Design review: a nanobody against a HIT family protein from Gammaproteobacteria

The surface covered by this nanobody is a mostly greasy patch on the target, built from neighboring strands, one face of a helix and the loops beside them. HIT proteins take their name from a histidine triad motif; the chain used here may be one domain of a longer protein.

Target sequence: MFALDPRLEQDTLLLGDFPLSHLLLMNDARYPWFILVPRREDVTELFQLDVDDQQVLWREATLLAEVLKDTFRADKMNVANLGNVVSQLHMHVIVRRRGDDAWPGPVLS

Starting nanobody sequence: EVQLVESGGGVVQPGGSLRLSCVASRIDFSGDYMAWYRQTPGNQRDWLATILPGDGKLYADSVKGRFTVSRDNAKNTVYLQMNSLRPEDTALYYCRDVNDDYWGQGTLVTVSS

Modelled complex:
């Protein structure tokens, strides 16, 4: 049974449910910062998703990124998987603007 | 106290349209993520659509192409335009302010011939 990691749940707001992923909003006012969490048990790495789920995750991420770039008039979209603190697989989709707090560096440094 | 009040529900024939409204009191939601859900008896609430600050829109696959979420920040109102309605769309429809986790009381939509 899939369960969202409590640390992700505590730090985010649920915005909706795509076919594969929970769509979460990070509680960080510096950036419009979104997280996709595939609803699959015991997945910590991208390669542990089967090939079809990998394709679905990518389509969800790219659809989301396009909507966000237009909505927030972003200079760039950053898409990343890290997982050094929370190991449950999650993909960051982050709106970047020239002159935001981390520019030109990554938010997750 | 903060209130979200849904309206615009009613009885409509299959293939018909309805426009739901959600008016927020005592809160400016212009910077908030607002969402629509629906619920049938004995089931959990199903997410339908979320509208972002700046009016980006995200939809559940079940309603994509048939429903449109929008808002008018000057009126503190969120809308759900529902087209091509089907009997399975019969439900109690709720709006939600995602940021503060407020829910309205719901407005009933019945799709029947």

Residues are numbered sequentially along each chain, not by an antibody scheme. All structures and outcomes below are computed: the changes in binding are a model's predictions, and none has been observed in an experiment.

In the starting design, the binder's Tyr33 in CDR1 packed on the target's Leu15, Leu25 and Phe34. From CDR2, Leu52 met the target's Thr71, and Leu58 met its Leu64 and Val67. Framework Trp47 lay against the target's Gly16, Asp17 and Phe18, and framework Asp61 against its Pro19. In CDR3, Val98 packed on the target's Leu15. The side chains of Trp47 and Thr50 hydrogen-bonded to the backbone of the target's Leu15, and that of Arg96 to the backbone of its Leu14. Below, "the template" means the best design so far, and each mutant is compared with it.

1. The first mutant combined G31D in CDR1 with N99Y in CDR3. It was more likely to bind, by the model, and became the new template. Asn99 had only grazed the target's Leu13, whereas Tyr99 packed on Leu13 and Leu25. A large aromatic ring probably suits this greasy spot better than a small polar side chain. Residue 31 had no steady target contact before or after, so any contribution from G31D is unexplained.

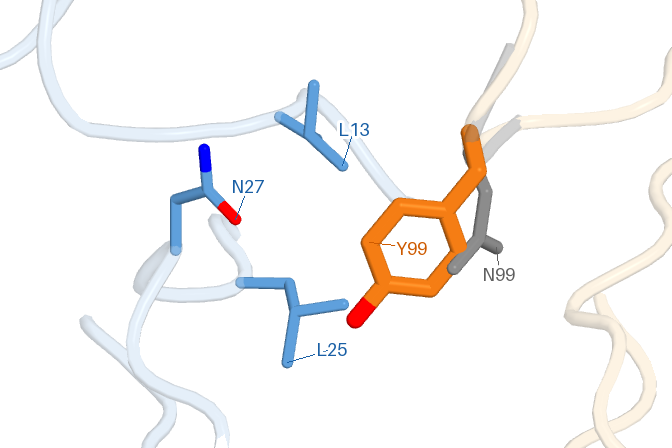
Close-up of N99Y, with the old side chain in gray, the new one in orange and the target's Leu13, Leu25 and Asn27 in blue. Each close-up shows one of several predicted models, with close polar atoms joined by dashes; the text goes by what most predictions agree on, which may be fewer bonds.

2. Next came Y33Q in CDR1 with L52F in CDR2. Predicted binding was far weaker, and the template was kept. Its Tyr33 packed on the target's Leu15, Leu25 and Phe34, and its Leu52 on Thr71. The mutant had no reliably predicted placement, so its new contacts cannot be read. Glutamine is polar and lacks an aromatic ring, which may fit the greasy pocket poorly, but the two swaps were not separated.

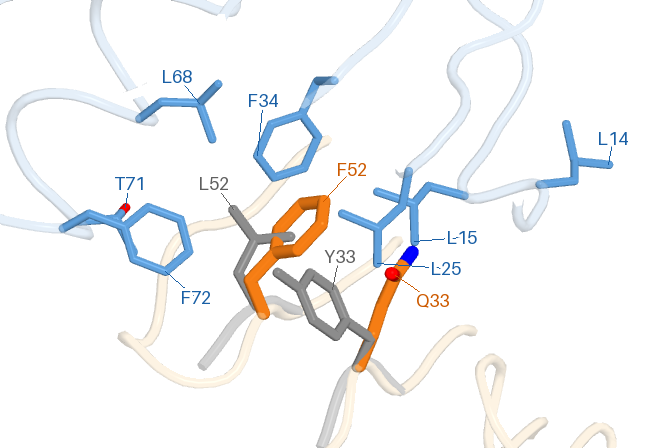
Close-up of Y33Q and L52F, laid onto the template's pose, with the target's Leu14, Leu15, Leu25, Phe34, Leu68, Thr71 and Phe72.

3. Two CDR2 glycines were changed together, G54S and G56T. The pair was computed to be strongly unfavorable, so the template did not change. Gly54 had sat at the edge of the target's Thr71, and Gly56 near Val67 and Thr71, both with marginal contact. No dependable pose emerged for the mutant. Both swaps add bulk where the loop runs close to the target's helix, a possible source of crowding, though neither was tested alone.

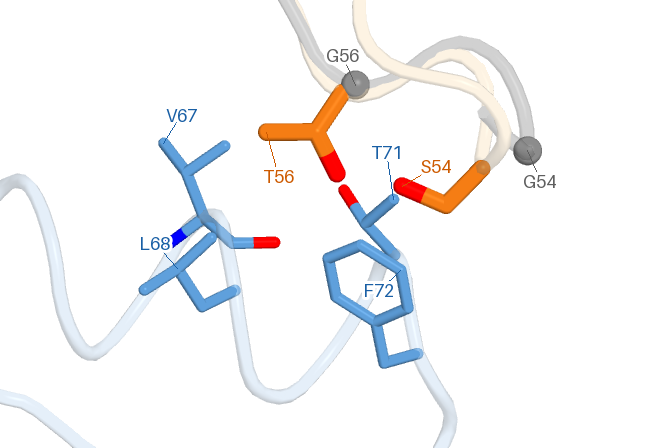
Close-up of G54S and G56T, laid onto the template's pose, with the target's Val67, Leu68, Thr71 and Phe72.

4. This mutant carried Y33I in CDR1 and Y59R in CDR2. It was expected to be a much weaker binder and was set aside. Ile33 kept packing on the target's Leu25 but lost Leu15 and Phe34, perhaps because it is smaller than tyrosine and not aromatic. Residue 59 touched the target's Phe18 only lightly in either form. The hydrogen bonds from Trp47 and Thr50 to the backbone of the target's Leu15 disappeared, while Tyr37 gained one there.

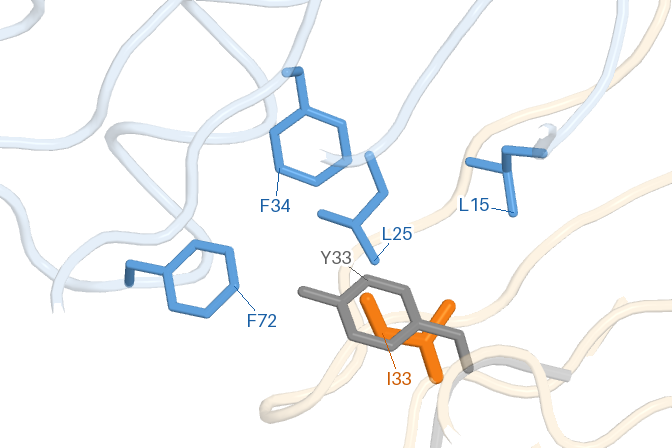
Close-up of Y33I, with the target's Leu15, Leu25, Phe34 and Phe72.

5. L58I in CDR2 was paired with Y99M in CDR3. The mutant was predicted to diminish binding greatly, and the template stood. Leu58 had packed on the target's Leu64 and Val67; Ile58 packed on Phe18 and Leu23 instead. Met99 held Leu13 but not Leu25, possibly because it lacks tyrosine's broad ring. Thr50 lost its hydrogen bond to the backbone of the target's Leu15, and Tyr37 formed one. The share of each swap is unknown.

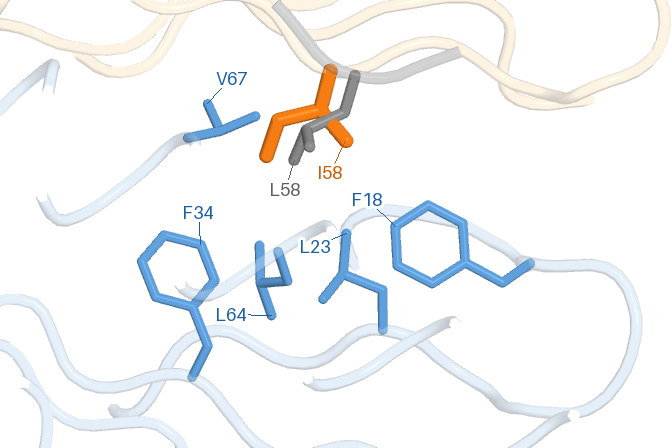
Close-up of L58I, with the target's Phe18, Leu23, Phe34, Leu64 and Val67.

6. Here Y33I in CDR1 was joined by V98F in CDR3. By the model, this mutant was far less likely to bind, and it was not carried forward. The nanobody took a different pose. Ile33 now packed on the target's Phe18, Leu63 and Val67, and Phe98 on Glu66 and Val67, whereas Val98 had packed on Leu13 and Leu15. Phenylalanine's extra bulk may not fit where valine sat, but the changed pose prevents a clean comparison.

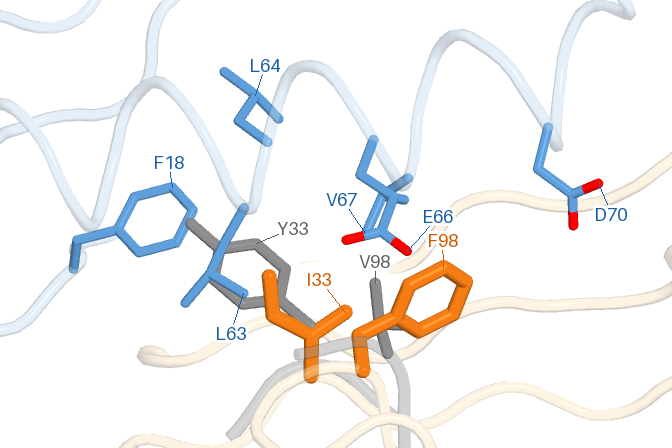
Close-up of Y33I and V98F, with the old binder laid onto the new pose and the target's Phe18, Leu63, Leu64, Glu66, Val67 and Asp70.

7. Y33R in CDR1 was combined with Y99N in CDR3, which restored the starting residue at 99. Predicted binding fell by a large margin, leaving the template in place. Both tyrosines had packed on the target's Leu25, with Tyr33 also on Leu15 and Phe34, and Tyr99 also on Leu13. The mutant's placement was too uncertain to assign contacts. A charged arginine among those greasy residues is a plausible problem, but losing Tyr99 may have mattered too.

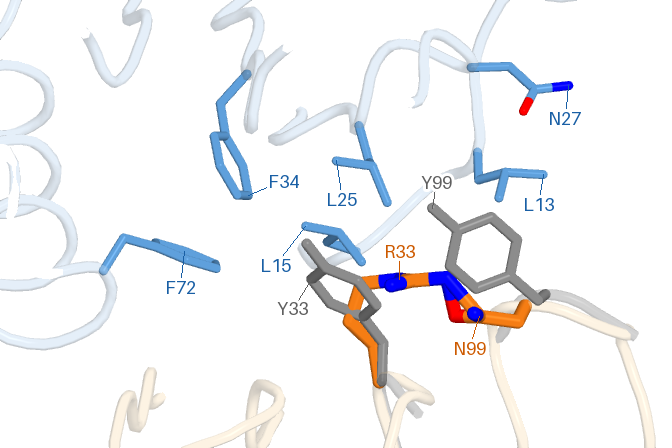
Close-up of Y33R and Y99N, laid onto the template's pose, with the target's Leu13, Leu15, Leu25, Asn27, Phe34 and Phe72.

8. The swaps were Y33L in CDR1 and R96L in CDR3. Together they were computed to be highly unfavorable, and the template remained. Leu33 kept only the target's Phe34. Leu96 merely brushed Leu13, and its side chain, which cannot hydrogen-bond, lost Arg96's link to the backbone of the target's Leu14. The pose shifted: Tyr37 took up that backbone bond and packed on Leu13, and Trp47 reached Leu14 but left Phe18. Leu52 lost Thr71, and Leu58 lost Leu64.

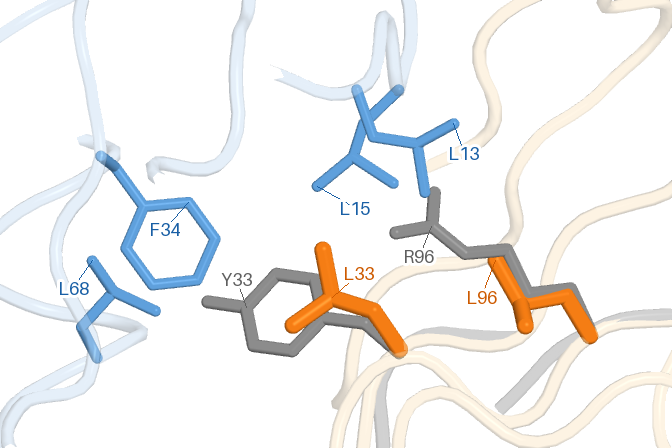
Close-up of Y33L and R96L, with the old binder laid onto the new pose and the target's Leu13, Leu15, Phe34 and Leu68.

9. This mutant joined K57G in CDR2 to D100R in CDR3. It was expected to be a stronger binder and became the new template. Residue 57 stayed at the fringe of the target's Val67, and residue 100 had no steady contact in either form. Elsewhere, Trp47 gained Leu23, Leu52 gained Phe72, and Tyr37 gained a hydrogen bond to the backbone of the target's Leu15. Those from Trp47 and Thr50 were lost, as was Tyr33's packing on Leu15. The direct contacts of the swapped residues do not explain the gain.

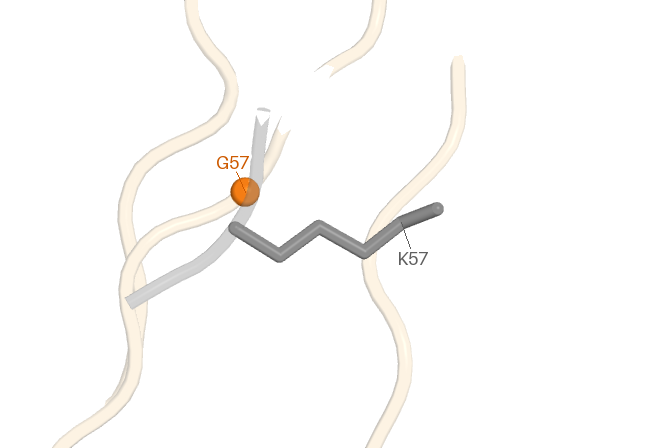
Close-up of K57G, where no target residue is close enough to be drawn.

10. G56S in CDR2 came with Y99L in CDR3. The mutant was predicted to bind much more weakly, and the template was retained. Ser56 packed on the target's Thr71 and hydrogen-bonded to it, more than Gly56 had managed. Tyr99 had packed on Leu13 and Leu25, with its side chain hydrogen-bonded to the backbone of Met26. Leu99 only skimmed the two leucines and, being nonpolar, could not replace that bond, a likely part of the loss. Leu52 also lost Phe72.

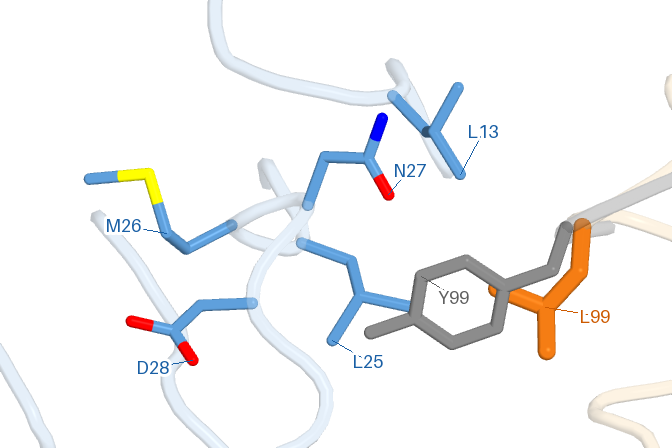
Close-up of Y99L, with the target's Leu13, Leu25, Met26, Asn27 and Asp28.

11. P53S in CDR2 was tried with Y99D in CDR3. By the model, binding became far less likely, so the template was unchanged. Residue 53 packed on the target's Phe72 as proline and still did as serine. Asp99, by contrast, had no steady contact, losing Leu13, Leu25 and the bond to the backbone of Met26. A small, charged side chain probably suits this greasy spot badly, although P53S was not tested separately.

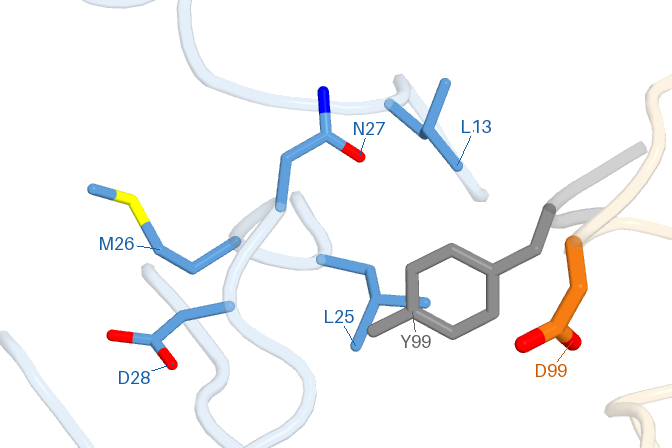
Close-up of Y99D, with the target's Leu13, Leu25, Met26, Asn27 and Asp28.

12. L52N in CDR2 and Y99F in CDR3 formed the next pair. It was expected to be a far weaker binder, and work continued from the same template. Leu52 had packed on the target's Thr71 and Phe72; asparagine is polar and may pack less well there. Phe99 keeps an aromatic ring but lacks the hydroxyl needed for Tyr99's side-chain bond to the backbone of Met26. The mutant's pose was unreliable, so neither loss can be confirmed or ranked.

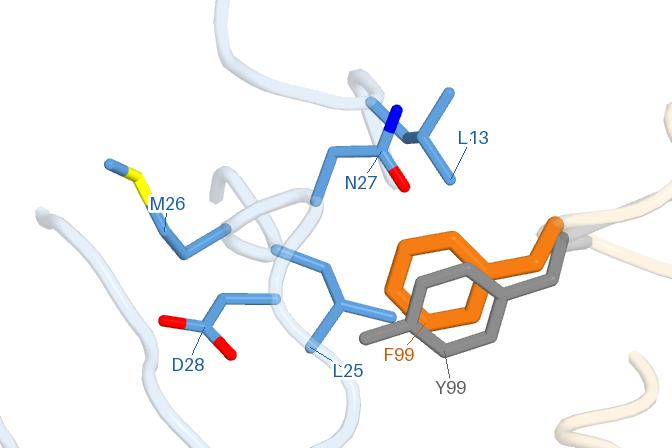
Close-up of Y99F, laid onto the template's pose, with the target's Leu13, Leu25, Met26, Asn27 and Asp28.

13. Both swaps in this mutant lay in CDR2: L52W and G56Q. They were predicted to diminish binding sharply, and the template was kept. Leu52 had packed on the target's Thr71 and Phe72, with Gly56 just touching Thr71. No trustworthy arrangement was found for the new side chains. Both are much larger than those they replaced, so crowding against the helix is a reasonable guess, with the blame unassigned.

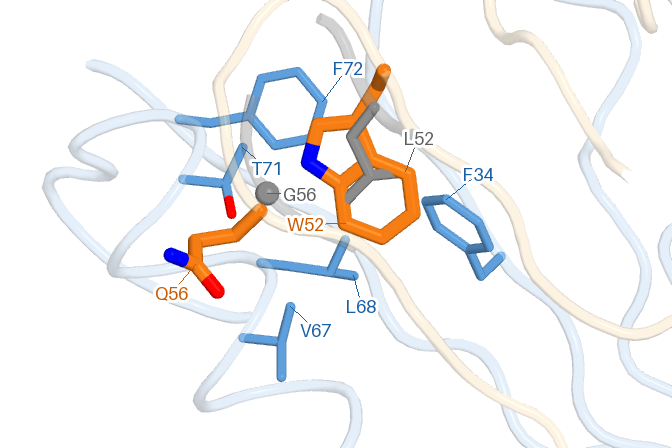
Close-up of L52W and G56Q, laid onto the template's pose, with the target's Phe34, Val67, Leu68, Thr71 and Phe72.

14. L52D in CDR2 was matched with V98R in CDR3. The combination was computed to be very unfavorable and was dropped. Leu52 had packed on the target's Thr71 and Phe72, and Val98 on Leu13 and Leu15. Each swap put a charge in place of a greasy side chain, which probably disfavors burial at those contacts. The model gave no firm pose, and the two effects cannot be divided.

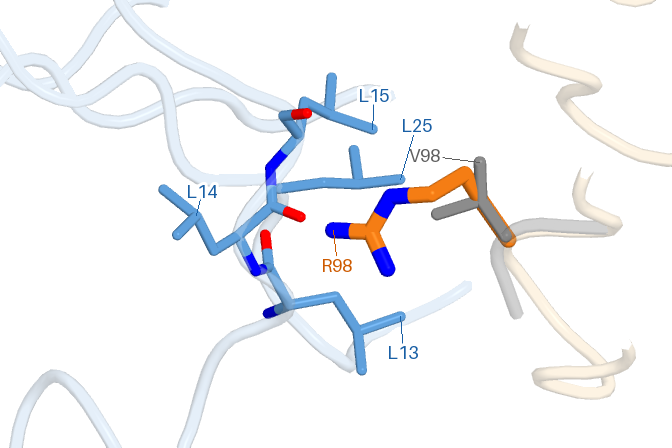
Close-up of V98R, laid onto the template's pose, with the target's Leu13, Leu14, Leu15 and Leu25.

15. L52W was tested again, this time with G56R, also in CDR2. Predicted binding was much weaker, and the template carried on. The contacts at stake were Leu52's packing on the target's Thr71 and Phe72 and Gly56's light touch on Thr71. The mutant's position on the target was not predicted with confidence. Two large side chains may again have crowded this area, but the contacts cannot show which mattered more.

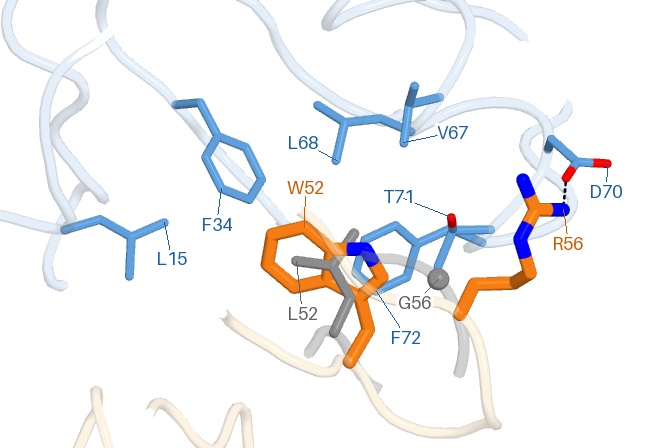
Close-up of L52W and G56R, with the target's Leu15, Phe34, Val67, Leu68, Asp70, Thr71 and Phe72.

16. G56H in CDR2 was combined with Y99T in CDR3. The mutant was far less likely to bind, by the model, and the template stayed. His56 packed on the target's Val67, Asp70 and Thr71 and hydrogen-bonded to Thr71. Thr99 barely met Leu13, losing Leu25 and the bond to the backbone of Met26, perhaps because it is too small. Tyr33 regained Leu15, and Trp47 and Thr50 regained hydrogen bonds to its backbone; Tyr37 lost its own. Trp47 also lost Leu23, and Leu52 lost Phe72.

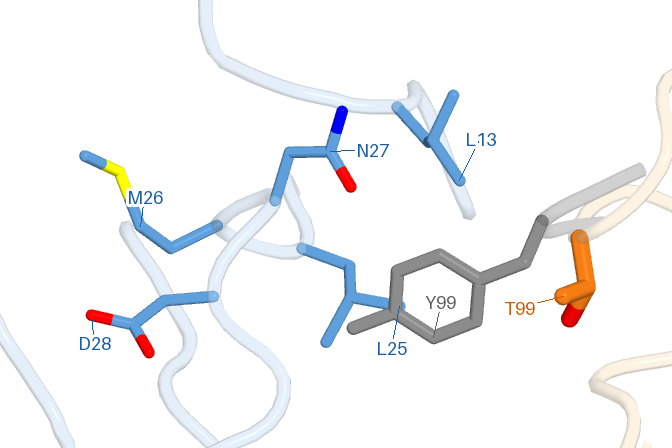
Close-up of Y99T, with the target's Leu13, Leu25, Met26, Asn27 and Asp28.

17. L58G in CDR2 was paired with V98L in CDR3. It was expected to be a much weaker binder, and the template was not replaced. Leu58 had packed on the target's Phe34, Leu64 and Val67, and Val98 on Leu13 and Leu15. Glycine has no side chain to fill the first site, a probable cost. Leucine stays greasy but is larger than valine. With no settled pose, its effect remains unclear.

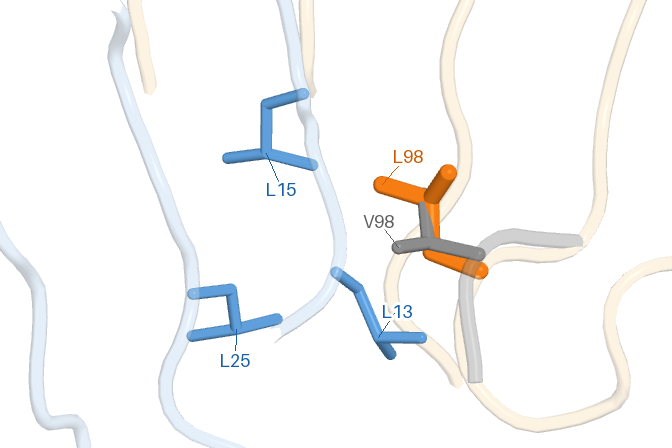
Close-up of V98L, laid onto the template's pose, with the target's Leu13, Leu15 and Leu25.

The overall best design was therefore the mutant from paragraph 9, carrying G31D, K57G, N99Y and D100R. It was far more likely to bind than the starting design, by the model, and its predicted interface was confident.

Final nanobody sequence: EVQLVESGGGVVQPGGSLRLSCVASRIDFSDDYMAWYRQTPGNQRDWLATILPGDGGLYADSVKGRFTVSRDNAKNTVYLQMNSLRPEDTALYYCRDVYRDYWGQGTLVTVSS

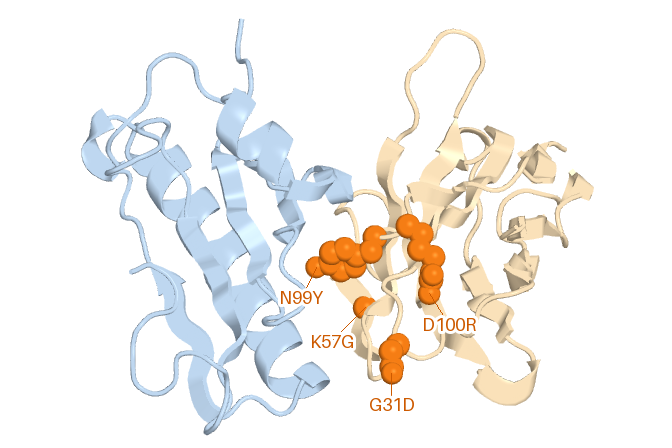
The whole final complex, with the target in pale blue, the binder in pale orange and the side chains that differ from the start as orange spheres.

What this target wants from a binder, as far as the predictions go, is a snug greasy surface with a few well-placed polar groups. At position 99 they favor tyrosine, which packs on the target's Leu13 and Leu25 and hydrogen-bonds to the backbone of Met26. Asparagine was weaker in the start, though G31D changed alongside it; methionine, leucine, aspartate, phenylalanine and threonine failed only in pairs.

Tyrosine is also favored at 33, against the target's Leu25 and Phe34; glutamine, arginine, isoleucine and leucine all came with large predicted losses. Leucine is the safest choice at 52, facing Thr71 and Phe72, and at 58, facing Phe34, Leu64 and Val67. Valine is the safest at 98, beside Leu13 and Leu15. Arg96 is worth keeping for its bond to the backbone of Leu14, and Trp47 for its broad packing around Phe18.

The predictions advise against charge at 33, 52, 98 and 99, and against added bulk at 52 or 56. New contacts from residue 56 did not rescue the mutants that had them. These cautions remain provisional, because every swap was tested with a partner. The benefit of K57G with D100R is real only in the model, and the contacts leave its cause open.